Side-chain chemistry of a minibinder against a Desulfovibrio plasmid stabilization protein

A binder for this site on the Desulfovibrio plasmid stabilization protein faced a mixed surface: largely helical, with charged side chains that are costly to strip of water lying close to nonpolar ones. The starting design was a helical minibinder of 94 residues. All structures and binding effects described here came from calculation, not experiment.

Target sequence: MKVVWTEAADTDRERIVLFIAADNPHAAIELDALFTAAADSLAALPFRGRIGRVAGTRELVVHKNYILVYGHDALRATLYIKAVVHAALQYPPESVAPDRP

Starting binder: SEERERERERRERRELIMLLLTLIAFFDDFEEIIKSDDEDPEFKALVKELLTPEVVSFIKSVQKNPRNKNLEQLKYAAEKLKEIHDPIEAAKAQ

The predicted pose of the binder on its target:
Amino acid sequence: MKVVWTEAADTDRERIVLFIAADNPHAAIELDALFTAAADSLAALPFRGRIGRVAGTRELVVHKNYILVYGHDALRATLYIKAVVHAALQYPPESVAPDRP
Amino acid sequence: SEERERERERRERRELIMLLLTLIAFFDDFEEIIKSDDEDPEFKALVKELLTPEVVSFIKSVQKNPRNKNLEQLKYAAEKLKEIHDPIEAAKAQ
């Protein structure tokens, strides 16, 4: 299975990395590596993320503050990273099933 | 084909930005590498080639004002690195 980053997701990724780099270039480099590793892991584990807020997507928490939004195109055997978002801004307040461990 | 070309361009742009961030983050370490007798001579030569006076001046300006780095300055520096890198790669491909 192939993993492809959309233009929108690349833009999100770059914006986040450069925002962090303004204060800490080392942390920005490490975070970008975490995005890469997390996205690549989805090729083998496409259901690792929770069901996303947008129909047809899933969401994987990469770092406590960041989420990869992705979808699977089974016809093309391709997983698309559609967005990278800050967890606090994208977390739906009550779309989640009742709290369970 | 155009979609595949745009994907390649985005990947290349990201790689250049990450190279620039690495040079900024580890600038002092790279200067120590150039001075060291323990490092691979080919690696030292590559680091010297990437650390042109223009690039060094930009890195030092960013280090003075780390909170004021912006996307346009980083993009500009990455494109300057590409101008150096692309001719070298073209010559090697002959």

Target residues are always labelled as such, and all others belong to the binder. In the starting model, helix 1 supplied most of the interface. R10, R13 and R14 formed salt bridges with target D10, E14 and D32, respectively, while L21, I24 and A25 covered a patch made of target A21, P25, H26 and I29. Each variant was compared with the parent sequence, meaning the best design up to that point.

1. M18R+T22I+P66I left predicted affinity about the same. In helix 1, R18 traded methionine's contact with target I29 for a salt bridge to target D32, but also sat near the positive target R13. I22 reached target I29, and I66 in helix 3 met target L18, A21 and A22. R14 switched its bridge from target D32 to target D10, so gains and costs may have cancelled. The mutations were not kept.

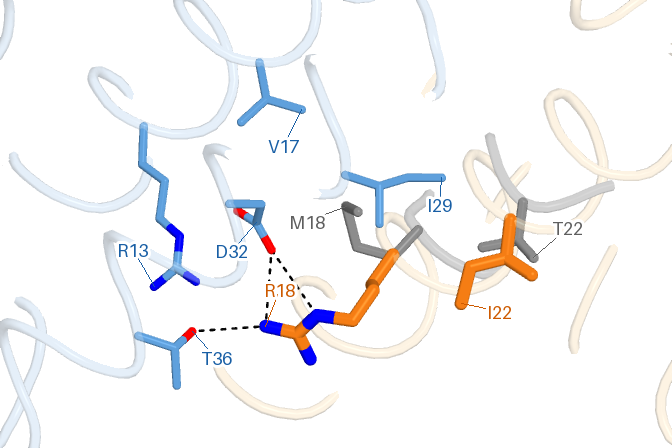
M18R and T22I beside target R13, I29 and D32, with old side chains gray, new ones orange and target residues blue. These views use one predicted model apiece and draw its polar contacts as dashes; the text goes by what most predictions agree on, which may be fewer bonds.

2. T22A+P66L was neither favored nor disfavored by the calculation. Position 22 only grazed target I29 as either residue. Leucine rested against target A21 and A22, where proline had hardly reached, but R14 lost its bridge to target D32. The parent sequence stayed.

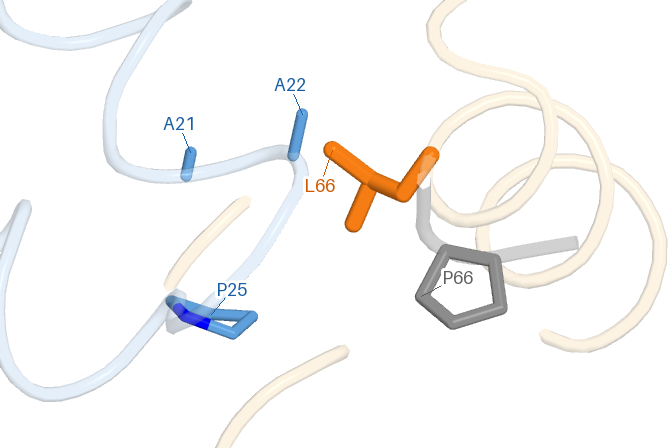
P66L with target A21, A22 and P25.

3. With L21R+L71Y, predicted binding was far weaker. L21 in helix 1 had contacted target A21 and I29, and L71 in helix 4 had touched target L18. The variant could not be placed reliably on the target. Forcing a charge into a nonpolar patch was a plausible cause, although the bulkier tyrosine could also have contributed.

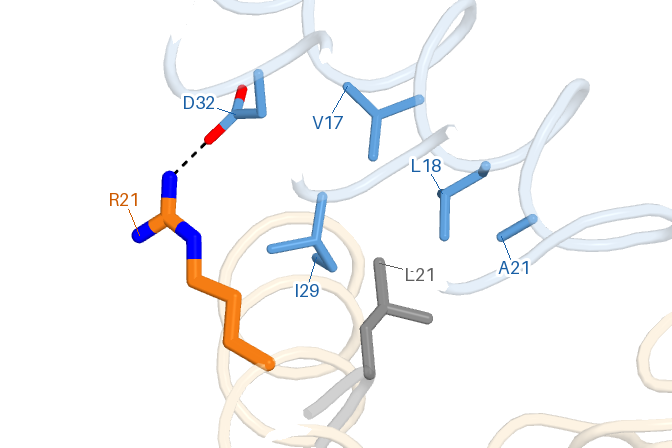
L21R among target V17, L18, A21 and I29.

4. P66I alone made no appreciable difference to predicted affinity and was not retained. Isoleucine turned a glancing contact with target A22 into fuller packing against target A21 and A22. As with leucine, more nonpolar contact there did not translate into a gain.

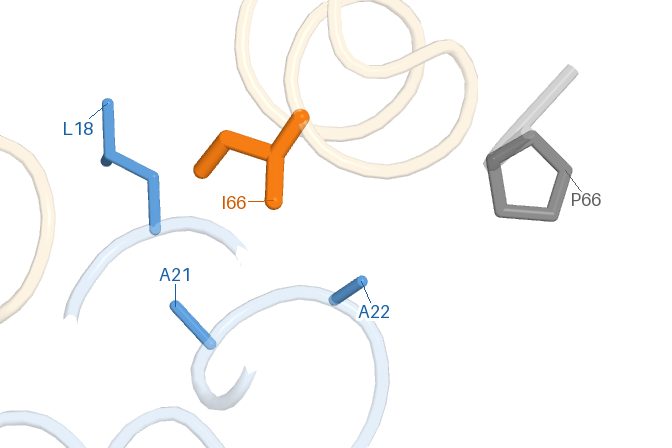
P66I near target L18, A21 and A22, with the old binder laid onto the new pose.

5. D28Q was strongly favored by the calculation and entered the parent sequence. The helix 1 aspartate had no consistent partner, whereas glutamine lay against target P25. D29 gained a hydrogen bond to target H26, and I17 and L21 reached target L18, while A25 and F26 gave up contacts around target P25 and H26. A longer, neutral side chain probably suited the proline ring better than a carboxylate, which prefers to stay hydrated.

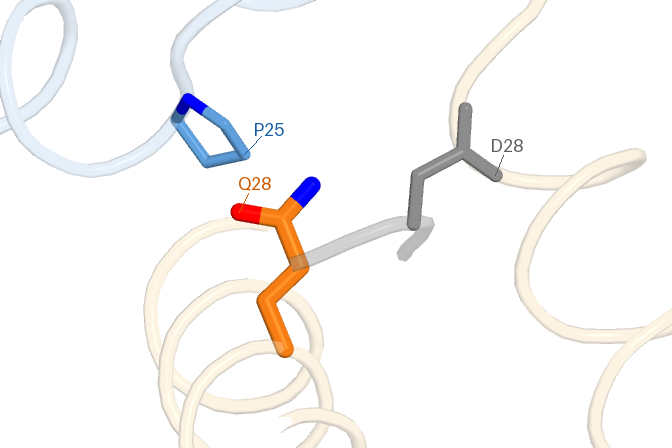
D28Q and target P25, with the old binder superimposed on the new pose.

6. Predicted affinity was lower for Q63E. In the new parent sequence, this helix 3 glutamine touched target A22 and hydrogen-bonded to the backbone of target A21 and A22. Glutamate held none of these contacts, and the bond from D29 to target H26 also disappeared. The likely reason was that an amide can donate hydrogen bonds to backbone carbonyls and a carboxylate cannot.

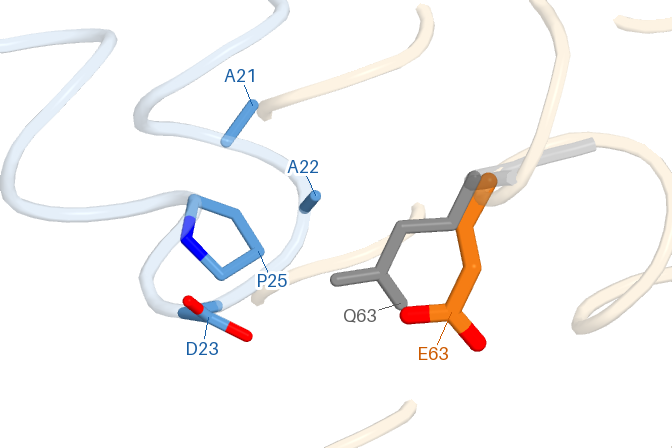
Q63E alongside target A21, A22, D23 and P25.

7. I17M+D29E was inferior by the score. In helix 1, methionine kept isoleucine's contact with target L18 but lost target E14, and glutamate failed to reproduce aspartate's hydrogen bond to target H26. Both mutations preserved chemical class, which suggested that shape or reach mattered, although their effects could not be separated.

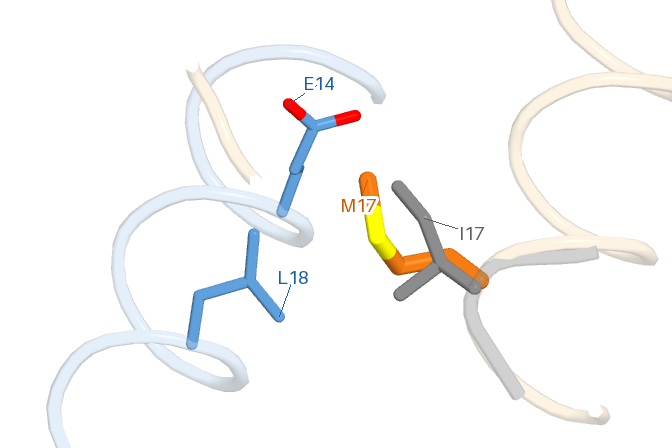
I17M with target E14 and L18.

8. I24S made predicted binding much weaker. Isoleucine in helix 1 had leaned on target P25, and serine found no lasting contact. With no other contact changing, this single mutation pointed to the value of nonpolar cover over the proline ring.

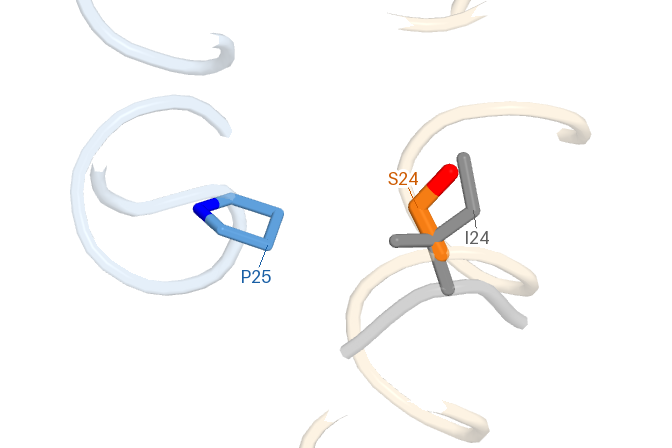
I24S next to target P25.

9. The calculation strongly disfavored I17L+P66R. Both original residues had contacted target L18 in the parent sequence. Leucine retained only target E14, and arginine merely brushed target A21 and A22. L21 also left target L18, while Q28 and D29 lost their contacts with target P25 and H26. Uncovering the target leucine may have been costly, but neither mutation was tested alone.

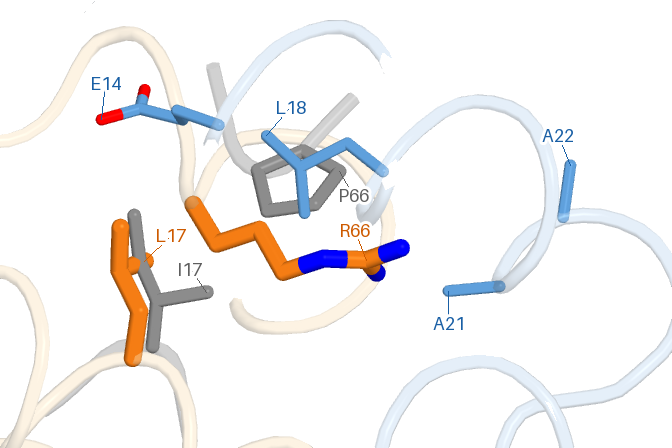
I17L and P66R around target E14, L18, A21 and A22.

10. R13K+R14L gave far lower predicted affinity. In helix 1, lysine preserved the salt bridge to target E14. Leucine, however, lost the bridge from R14 to target D32 and its hydrogen bond to target T36, leaving only marginal contacts. That made position 14 the likelier source of the drop. Removing a positive charge near target R13 and gaining a bridge from R11 to target D10 did not compensate.

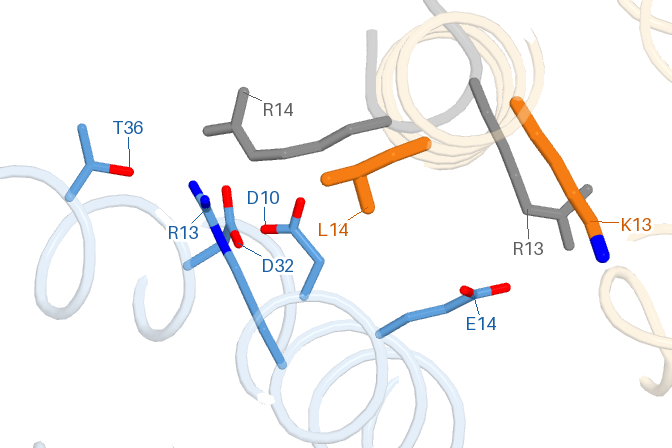
R13K and R14L with target R13, E14, D32 and T36.

11. E3R+I24L+V55A was superior by the score, and all three mutations were carried forward. Leucine maintained the contact with target P25, while positions 3 in helix 1 and 55 in helix 3 had no stable partner before or after. Q28 gained a hydrogen bond to target N24, and A25 and R13 added packing, though M18 and L21 lost some. A subtly different fit around target P25 or a less negative binder might have helped, but no single mutation could be credited.

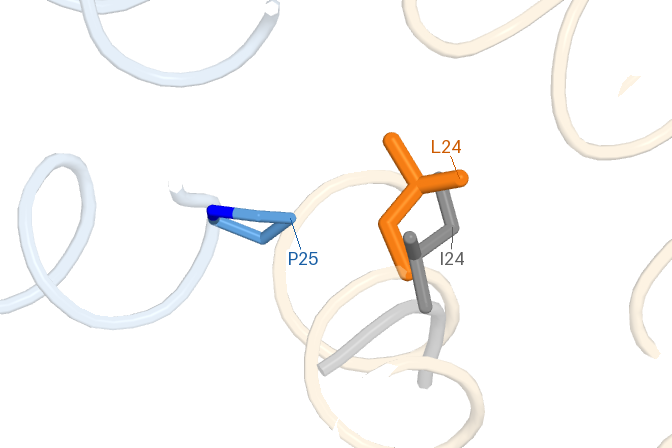
I24L beside target P25.

12. Predicted binding was essentially unchanged by R6K+A25S, so the parent sequence stood. Lysine in helix 1 lost arginine's salt bridge to target E7. Serine kept alanine's contacts with target P25 and H26 and added a backbone hydrogen bond to the latter. These effects were perhaps small, or offset each other.

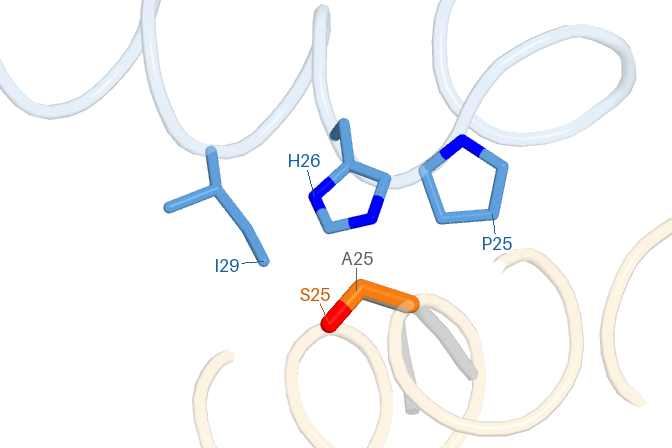
A25S near target P25, H26 and I29.

13. R10K+R13Q+I17K was far inferior by the score. K10 paired with target E7, giving up arginine's bridge to target D10 and its bond to the backbone of target W5. Q13 lost hold of target E14, although K17 formed a new bridge to it. R14 and M18 also disengaged from target D32. The replacement ion pairs apparently could not substitute for the original network along helix 1.

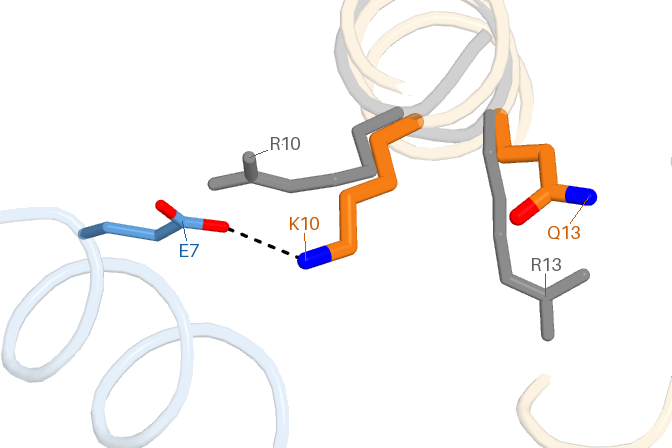
R10K and R13Q with target E7, the old binder overlaid on the new pose.

14. For A25I, predicted affinity was lower. Isoleucine touched target P25 and H26 as alanine had, but L24 came away from target P25, and Q28 lost its hydrogen bonds to target N24 and the backbone of target H26. Since serine had been tolerated, the larger branched side chain probably pushed its neighbors out of position.

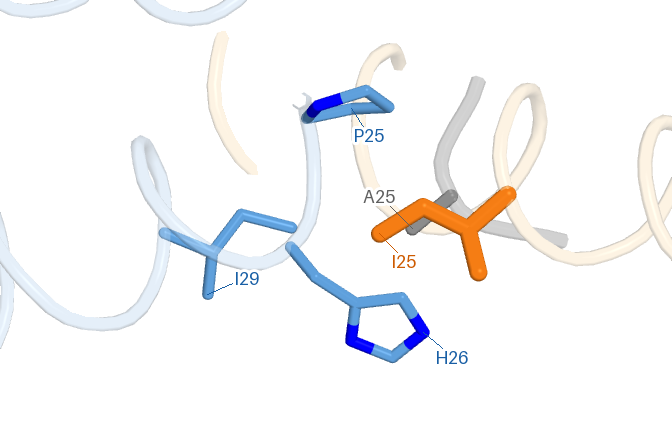
A25I against target P25, H26 and I29.

15. P66M+R67A produced stronger predicted binding and became the parent sequence. In helix 3, methionine kept proline's contact with target L18, while alanine withdrew from target R15 and only skimmed target L18. K64 gained a salt bridge to target D23 and a hydrogen bond to the backbone of target A22, though R10 lost its bond to target W5. Removing an arginine beside target R15 may have eased repulsion, or replacing proline may have let the helix adjust.

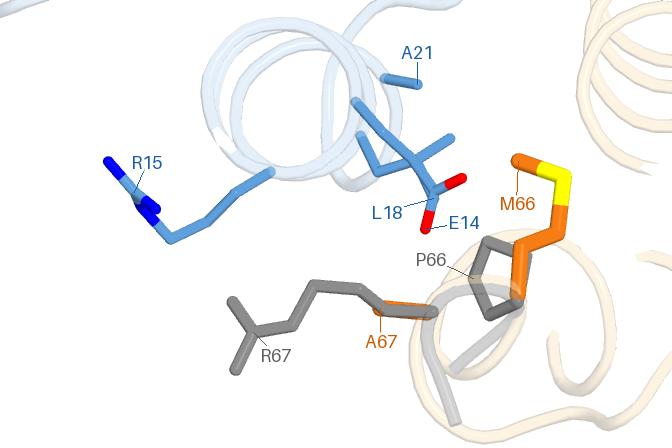
P66M and R67A with target E14, R15, L18 and A21.

16. D29T+A67Y came out about level with the parent sequence in the calculation and was not adopted. Threonine lost the hydrogen bond to target H26, and A25 and Q28 also shed contacts with that histidine. Tyrosine lay across target R15 and L18, possibly making up the difference.

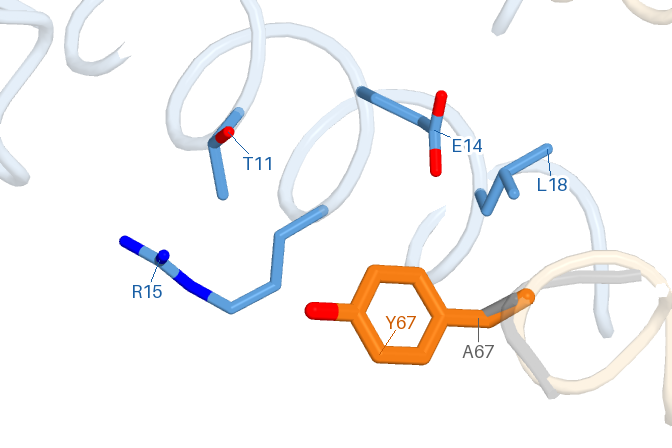
A67Y near target T11, E14, R15 and L18.

The best design was variant 15, carrying E3R+I24L+D28Q+V55A+P66M+R67A. Its predicted affinity was far higher than that of the start, and its interface was modelled with confidence.

Final binder: SERRERERERRERRELIMLLLTLLAFFQDFEEIIKSDDEDPEFKALVKELLTPEAVSFIKSVQKNMANKNLEQLKYAAEKLKEIHDPIEAAKAQ

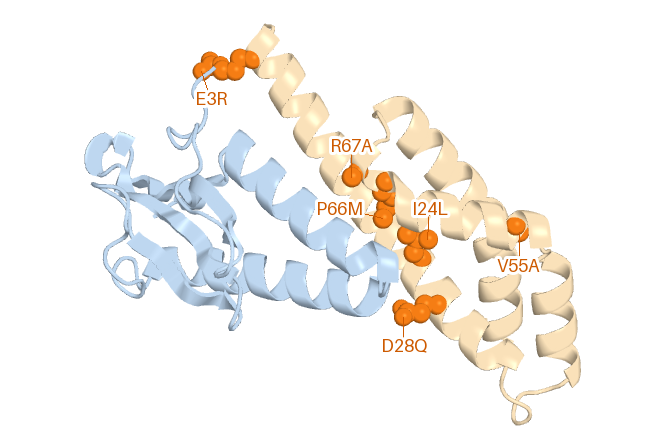
The final complex, with the target pale blue, the binder pale orange and side chains that differ from the start as orange spheres.

Overall, the predictions favored arginines at binder positions 10, 13 and 14 facing target D10, E14 and D32, followed by isoleucine at 17 and leucine at 21 against target L18 and I29. That evidence came from combined mutations. Single mutations gave clearer guidance around target A21 to H26: a substantial aliphatic residue at 24, a small one at 25, and glutamine in preference to an acid at both 28 and 63. In helix 3, methionine at 66 was favored together with alanine at 67, with K64 paired to target D23.

The calculations argued against serine at 24, isoleucine at 25, and combinations that disrupted the arginine network or put positive charges at 17, 21 or 66. Extra nonpolar contact from position 66 to target A21 and A22 brought no predicted benefit by itself.